The target is a DUF234 domain-containing protein from Atopobiaceae.

Target sequence: MFEDACRQWFLWEVREGRLDVPPLEVGRWWGTNPVERCEEEIDIVLSRVDGELILGECKWNNRSVDANVLGVLKRRAELLPGGRDTQLFLFSKSGFERECRERALADGNVRLVDVGEML

Starting nanobody (VHH) binder, with each chain numbered sequentially: QVQLQESGGGLVQAGGSLRLSCAASGSILRIIAMGWYRQAPGKQRELLASINIGGNTYYADSVKDRFTISRDNAKNTVYLQINSLKPEDTAVYYCNSLVLFEDGRYGQYWGQGTQVTVSS

Predicted structure:
Amino acid sequence: MFEDACRQWFLWEVREGRLDVPPLEVGRWWGTNPVERCEEEIDIVLSRVDGELILGECKWNNRSVDANVLGVLKRRAELLPGGRDTQLFLFSKSGFERECRERALADGNVRLVDVGEML
Amino acid sequence: QVQLQESGGGLVQAGGSLRLSCAASGSILRIIAMGWYRQAPGKQRELLASINIGGNTYYADSVKDRFTISRDNAKNTVYLQINSLKPEDTAVYYCNSLVLFEDGRYGQYWGQGTQVTVSS
Repeated sequence: MFEDACRQWFLWEVREGRLDVPPLEVGRWWGTNPVERCEEEIDIVLSRVDGELILGECKWNNRSVDANVLGVLKRRAELLPGGRDTQLFLFSKSGFERECRERALADGNVRLVDVGEML
Repeated sequence: QVQLQESGGGLVQAGGSLRLSCAASGSILRIIAMGWYRQAPGKQRELLASINIGGNTYYADSVKDRFTISRDNAKNTVYLQINSLKPEDTAVYYCNSLVLFEDGRYGQYWGQGTQVTVSS
């Protein structure tokens, strides 16, 4: 449910011209990582018309999102063909810890979105 | 739901070349990107090259002067030309594909791998 709201917010922002990212399709990804023998998922996958990807992770809980969540999303992006150097989004109900915000600002390819901003 | 079939591996002398192929089959709306990885015994699997639906390519620094990725969209097939092979290129080579299904889901799939062995 929160993931669906995040996807709808993304589509809305593109339609309103606040995101310069016309999507081909917005969806989610589930897969198996045969190297680590575990399930992997990415909550939001958007393929742009030029073939570049945008990836997102949605956190609906009572804890601020820490830098580890960003690190995991980056690792998953590197496992995808075409996922290198993508734009990343983190969505949070309960905000972001200082280190996560600082890392996202320094990286330049990460956008942090609080649920209050989506409303 | 999707299968990737690699071929073209084998035993080759140092300095030689191989052309690897990876054909995707199954219920696929669109292939978003395909890539080649390799894994030597005791080492981590590494991305070598990828090509996306827009035709953009990526090469790892270790191979970018010797390897060339290409695709045939009509056959849902990606190729990796690997030239000037060295013994350190010996590994299992894996194909990976990010696909979009008609219901809007994305899936990532790995092939079973093809062995490349380079003798001196």

All structures and outcomes here are computed predictions, not laboratory measurements.

## Mutant 1: G54K and L98K

Here the binder changes G54K and L98K are examined. Predicted binding is diminished relative to the starting design, our first reference. There, binder L98 rests against target L53 and P81, while G54 grazes target D50 and G51. The mutant cannot be placed reliably on the target. Burying a lysine charge among nonpolar side chains is a likely cost, although G54K may also contribute.

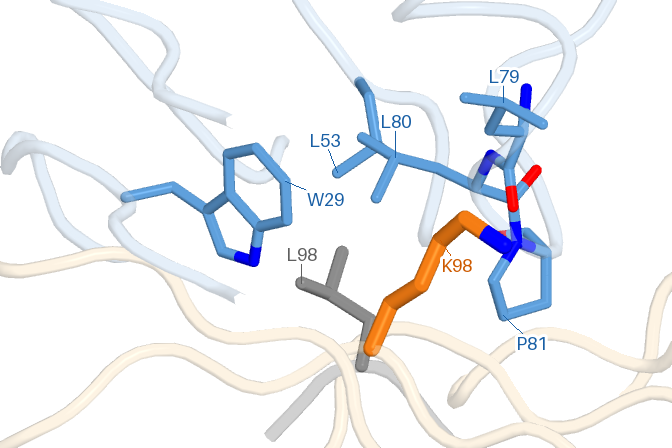
L98K laid onto the reference pose near target W29, L53 and P81, with the old side chain gray, the new one orange and target residues blue. Here and below, any dashes link polar atoms that lie close in one sampled model; only those that persist from model to model count as bonds in the text.

## Mutant 2: I53V and L100I

Under I53V and L100I, the predicted affinity hardly moves, and the reference stays. Binder position 53 brushes target G51 before and after, and I100 lies against target E25 as the leucine does. Both sites seem to tolerate a similar aliphatic side chain.

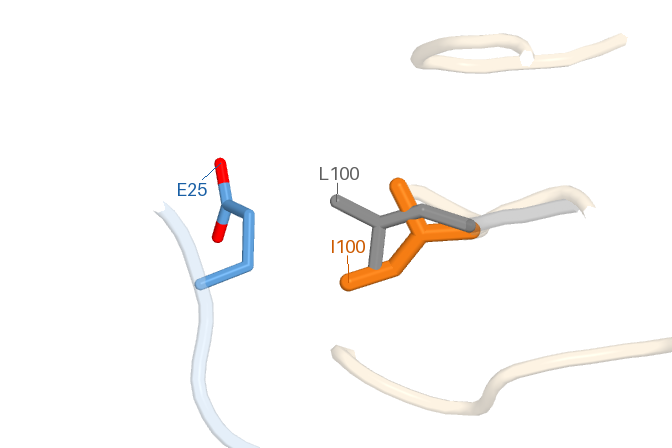
L100I beside target E25.

## Mutant 3: R105E and Y106K

Within the binder, R105E and Y106K decrease the predicted affinity. In the reference, Y106 fits against target G27, W29, V45 and S47, and hydrogen-bonds to the S47 side chain and the backbone of E25, R28 and S47. Binder R105 only skims target R28. The mutant has no dependable modelled position. Losing the tyrosine probably matters more, since lysine cannot reproduce a flat ring tipped with a hydroxyl, but the changes are not tested separately.

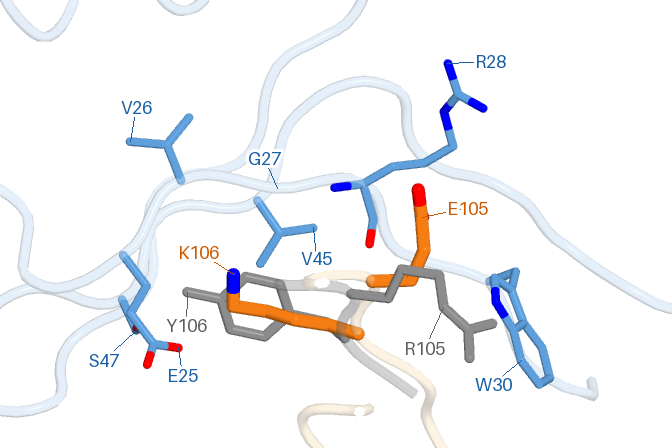
Y106K and R105E with target E25, G27, R28, V45 and S47.

## Mutant 4: A33G and N96E

Here A33G and N96E are examined, and computed binding is weakened. Binder A33 and N96 both touch target P81 in the reference, while the mutant's contacts are uncertain. Glycine removes a methyl group and glutamate brings a charge toward the nonpolar proline ring, so either could spoil the fit.

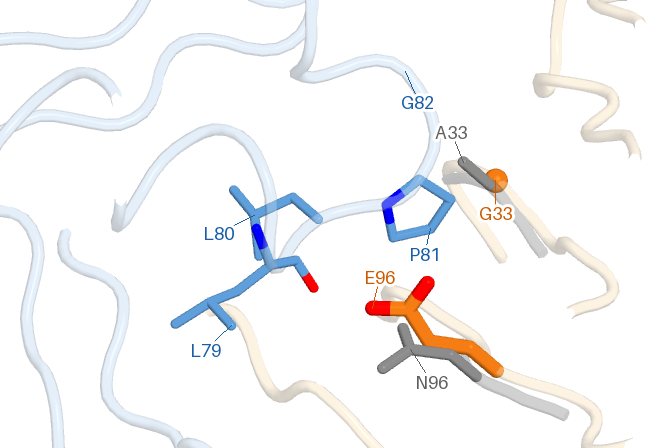
N96E and A33G near target L79, L80, P81 and G82.

## Mutant 5: A33P and Q108F

Under A33P and Q108F, the expected affinity moves downward. In the reference, A33 meets target P81, and Q108 lies against target W29 and L80 while hydrogen-bonding to the L79 backbone. No clear binding mode emerges for the mutant. Proline may distort the binder's backbone, or a rigid phenyl ring may fit poorly at 108.

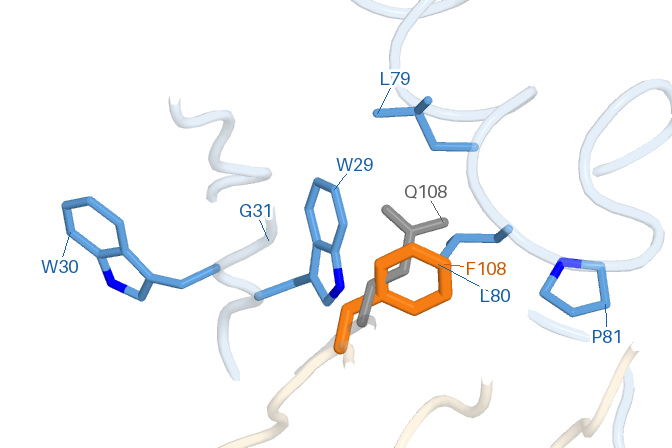
Q108F among target W29, L79, L80 and P81.

## Mutant 6: G54Y and Y106P

The G54Y and Y106P changes decrease the binder's predicted affinity. They replace a glycine at the edge of target D50 and G51, and the tyrosine that spans target E25, W29, V45 and S47. The new complex is too uncertain to read. Proline lacks an aromatic ring, a hydroxyl and a backbone NH, so it plausibly forfeits both packing and hydrogen bonds. Bulk at 54 may add to the cost.

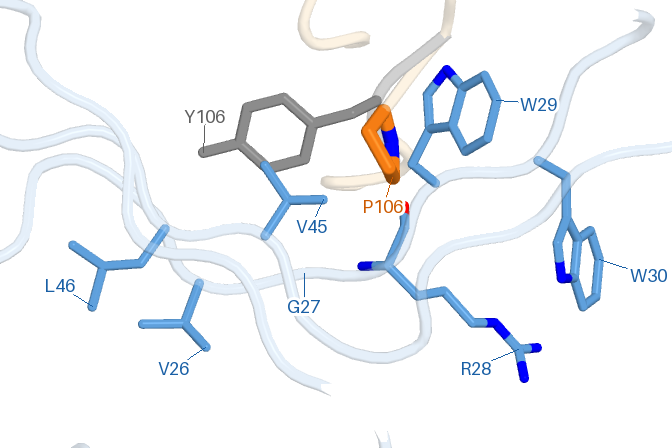
Y106P laid onto the reference pose beside target G27, R28, W29 and V45.

## Mutant 7: L29F and N56R

Here L29F and N56R are examined. Predicted binding is enhanced. Binder N56 hydrogen-bonds to target E52 and the D50 backbone, whereas R56 lies along E52 and forms a salt bridge with it. Pairing a long, positive side chain with this carboxylate is the likeliest explanation. Binder position 29 makes no lasting contact in either form, though an indirect effect is possible. This mutant becomes the reference.

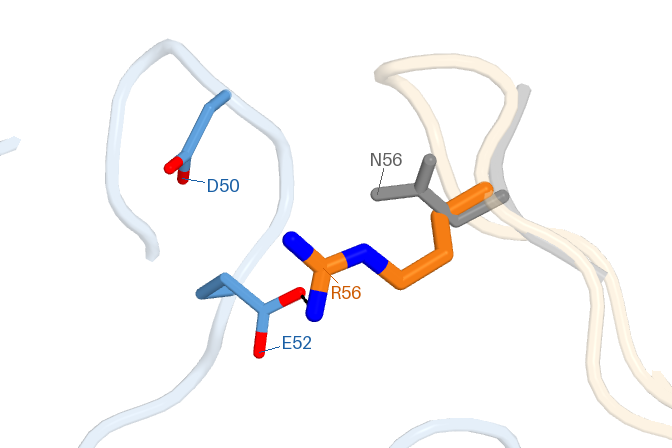
N56R with target D50 and E52.

## Mutant 8: I31V and L98F

Under I31V and L98F, the modelled affinity moves downward, so mutant 7 remains the reference. Binder L98 touches target L53 and L80, and F98 extends that reach to W29, V45 and P81. Neither residue at binder position 31 engages the target consistently. The contacts do not explain the loss: touching more residues does not guarantee a better design.

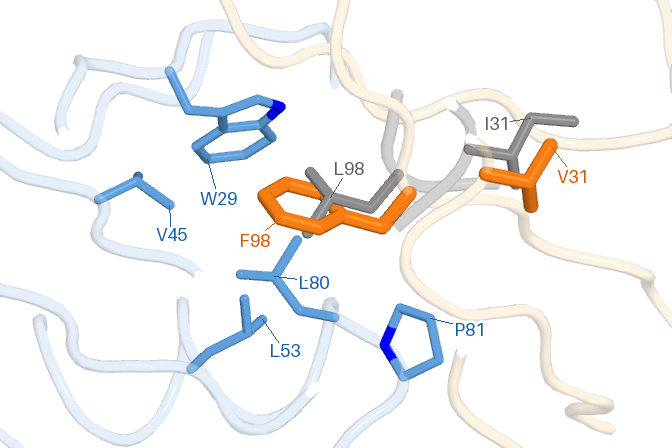
L98F and I31V, with target W29, V45, L53, L80 and P81.

## Mutant 9: N52Y and Y106F

Within the binder, N52Y and Y106F greatly decrease the predicted affinity. In the reference, N52 sits against target G51 and hydrogen-bonds to its backbone, while the hydrogen-bond partners of Y106 include target E25 and S47. The mutant finds no reliable placement. Phenylalanine keeps the ring but loses any bonds made through the hydroxyl, a plausible penalty that cannot be separated from the change at 52.

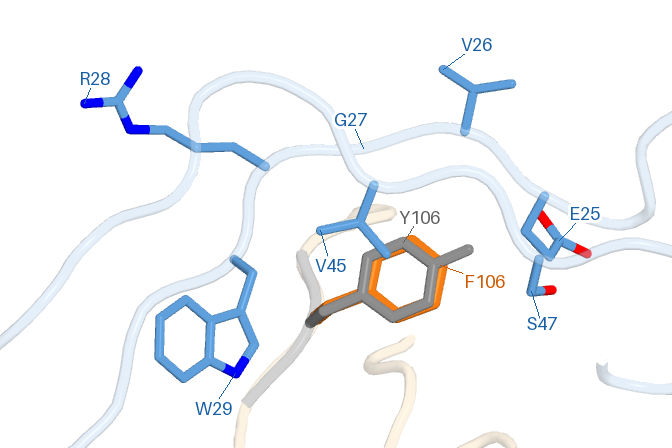
Y106F with target E25, G27, W29, V45 and S47.

## Mutant 10: N52Y and R105L

Here N52Y is examined with R105L. Computed binding is sharply diminished, and the binder's position is unresolved. At stake are the hydrogen bond from N52 to target G51 and the faint contact of R105 with target R28. Since mutants 9 and 10 share N52Y, suspicion falls on that tyrosine in this background, although neither isolates it.

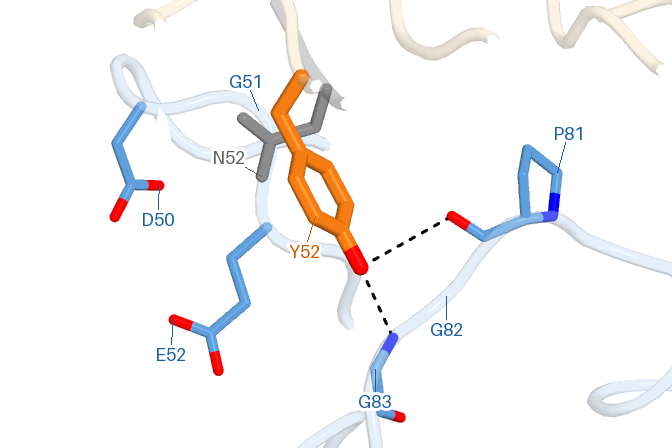
N52Y near target D50, G51, E52 and P81.

## Mutant 11: I53L and Q108L

Under I53L and Q108L, the predicted affinity moves upward. Binder L108 keeps the glutamine's contacts with target W29, L79 and L80. It gives up a hydrogen bond to the L79 backbone, but binder N96 now makes one. Binder position 53 trades packing against target L24 for a light touch on G51. Leucine at 108 plausibly suits its hydrophobic neighbours better than an amide does, though either change could contribute. Both pass into the new reference.

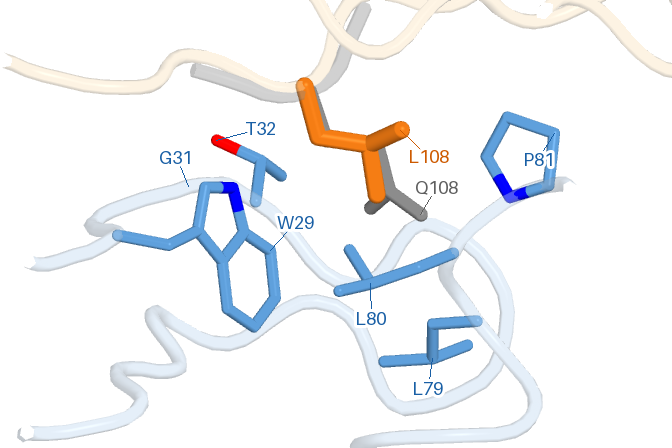
Q108L among target W29, L79, L80 and P81.

## Mutant 12: I31V and L98F

Made in this reference, I31V and L98F increase the binder's predicted affinity. F98 keeps the leucine's contacts with target L53, L80 and P81 and adds W29 and V45. Binder position 31 still has no stable contact, and binder Y58 loses a hydrogen bond to target R84.

The same pair loses in mutant 8, and the backgrounds differ only by I53L and Q108L. Binder positions 98 and 108 both reach target W29, so perhaps the ring fits better alongside leucine than glutamine. This mutant becomes the reference.

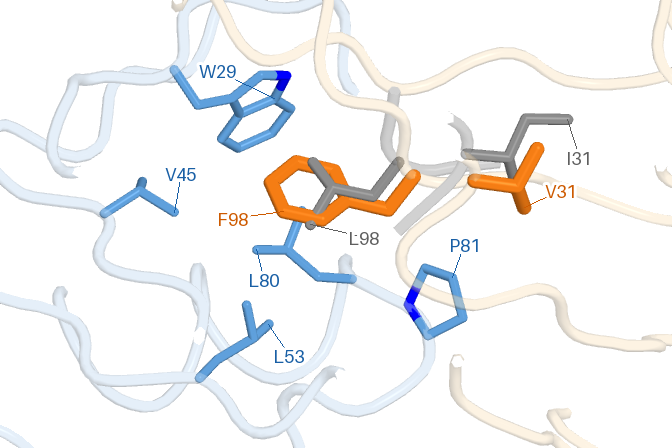
L98F and I31V, with target W29, V45, L53, L80 and P81.

## Mutant 13: A33L and N52Y

Here A33L and N52Y are examined. Predicted binding is essentially unaffected, and the reference stays. L33 keeps target P81 and adds target L53. Y52 exchanges contact with target G51 and a hydrogen bond to E52 for packing against E52 and a bond to the G83 backbone.

Binder Y37 and L47 gain contacts around target P81, while binder R30, S50 and R56 lose some packing. Gains and losses appear to cancel, and tyrosine at 52 proves tolerable in this setting.

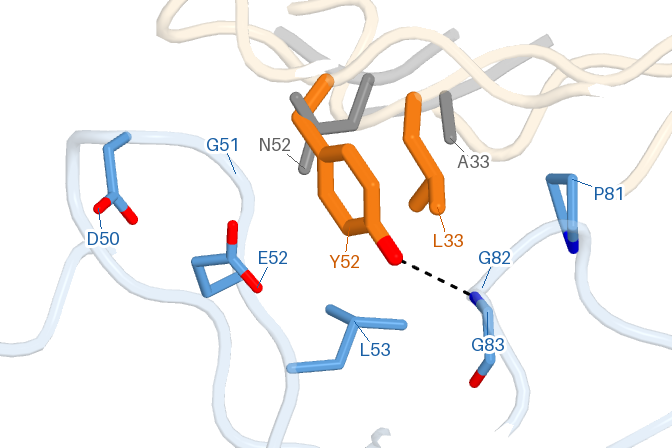
N52Y and A33L with target G51, E52, L53, P81 and G83.

## Mutant 14: S50A and R56L

Under S50A and R56L, the computed affinity falls steeply. Binder A50 touches target P81 as the serine does, but L56 scarcely reaches target E52, and the salt bridge disappears. Binder N52 also loses its hydrogen bond to E52. Leaving this carboxylate without those partners probably outweighs the contacts gained by binder Y106 and L108, a reading consistent with mutant 7.

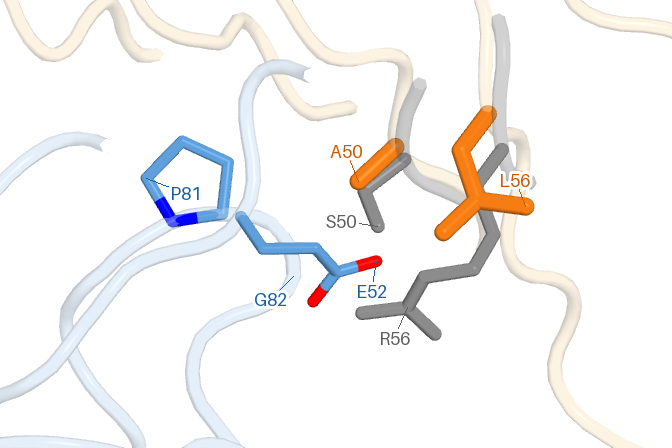
S50A and R56L with target E52, P81 and G82.

## Mutant 15: R30L and F98Y

Within the binder, R30L and F98Y strongly decrease the expected affinity. In the reference, R30 leans on target L24, and F98 nestles among target W29, V45, L53, L80 and P81. No trustworthy complex is obtained for the mutant. Burying a hydroxyl in this nonpolar pocket could be costly, and losing the arginine may matter too.

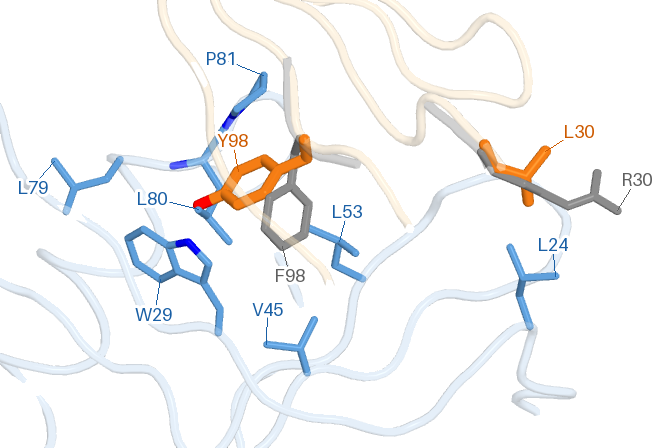
F98Y and R30L laid onto the reference pose, with target L24, W29, V45, L53 and L80.

## Mutant 16: F98W and G107E

Here F98W and G107E are examined, and modelled binding is diminished. W98 retains target L80 and P81 but loses W29, V45 and L53, suggesting that the indole is too large to sit where the phenyl ring does. E107 loses the glycine's slight contact with target W29. Elsewhere, binder Y37 and R56 gain hydrogen bonds to the target backbone, while G54 loses one.

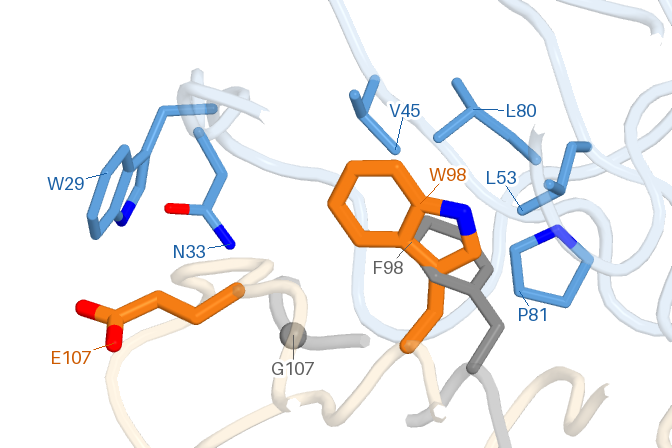
F98W and G107E with target W29, V45, L53, L80 and P81.

## Mutant 17: G54D and L108V

Under G54D and L108V, the predicted affinity drops a long way. In the reference, G54 shares a backbone hydrogen bond with target D50, and L108 lies against target W29 and P81. The mutant's placement is uncertain. Aspartate may be repelled by target D50 or strain a turn suited to glycine, and valine may be too short to replace the leucine.

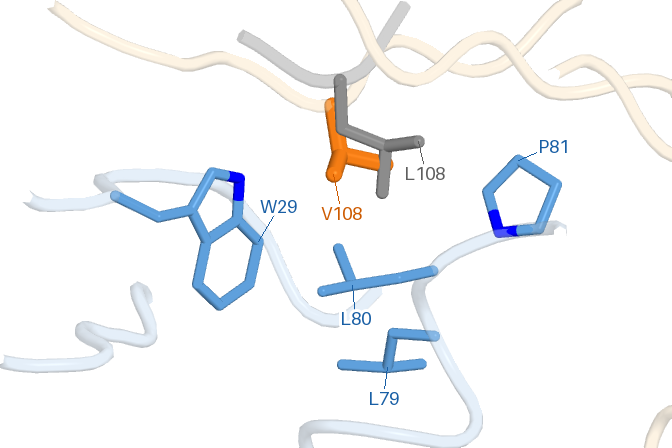
L108V near target W29, L79, L80 and P81.

## What this target wants

The best design is mutant 12, which carries L29F, I31V, I53L, N56R, L98F and Q108L. It is predicted to bind far better than the start, with moderate confidence in the modelled interface.

Final sequence: QVQLQESGGGLVQAGGSLRLSCAASGSIFRVIAMGWYRQAPGKQRELLASINLGGRTYYADSVKDRFTISRDNAKNTVYLQINSLKPEDTAVYYCNSFVLFEDGRYGLYWGQGTQVTVSS

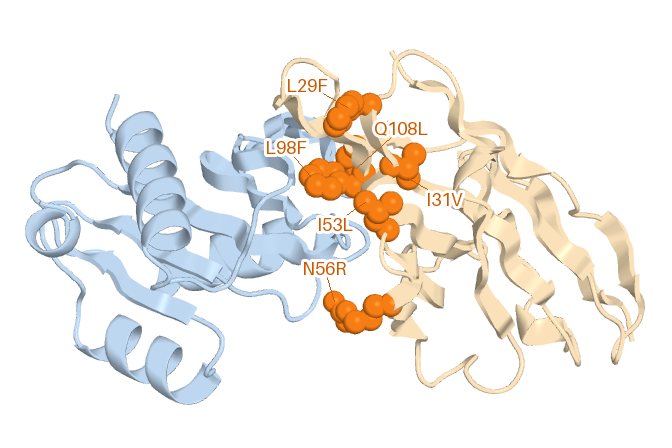
The final complex, with the target pale blue, the binder pale orange and the side chains that differ from the start as orange spheres.

The predictions favor nonpolar side chains of matching size on the target patch formed by W29, V45, L53, L80 and P81. That means leucine at binder position 108 and phenylalanine at 98, though L98F, paired with I31V, helps only once I53L and Q108L are present. They also favor tyrosine at 106, which combines ring packing with hydrogen bonds to target E25 and S47, arginine at 56 to pair with target E52, and glycine at 54 beside target D50. Similar aliphatic residues are tolerated at binder positions 53 and 100.

Because every mutant carries two changes, advice on single positions is inferred. With that caution, the predictions argue against a charge, a hydroxyl or a larger ring at 98, against replacing Y106 or G54, against valine or phenylalanine at 108, and against leaving target E52 without a positive partner.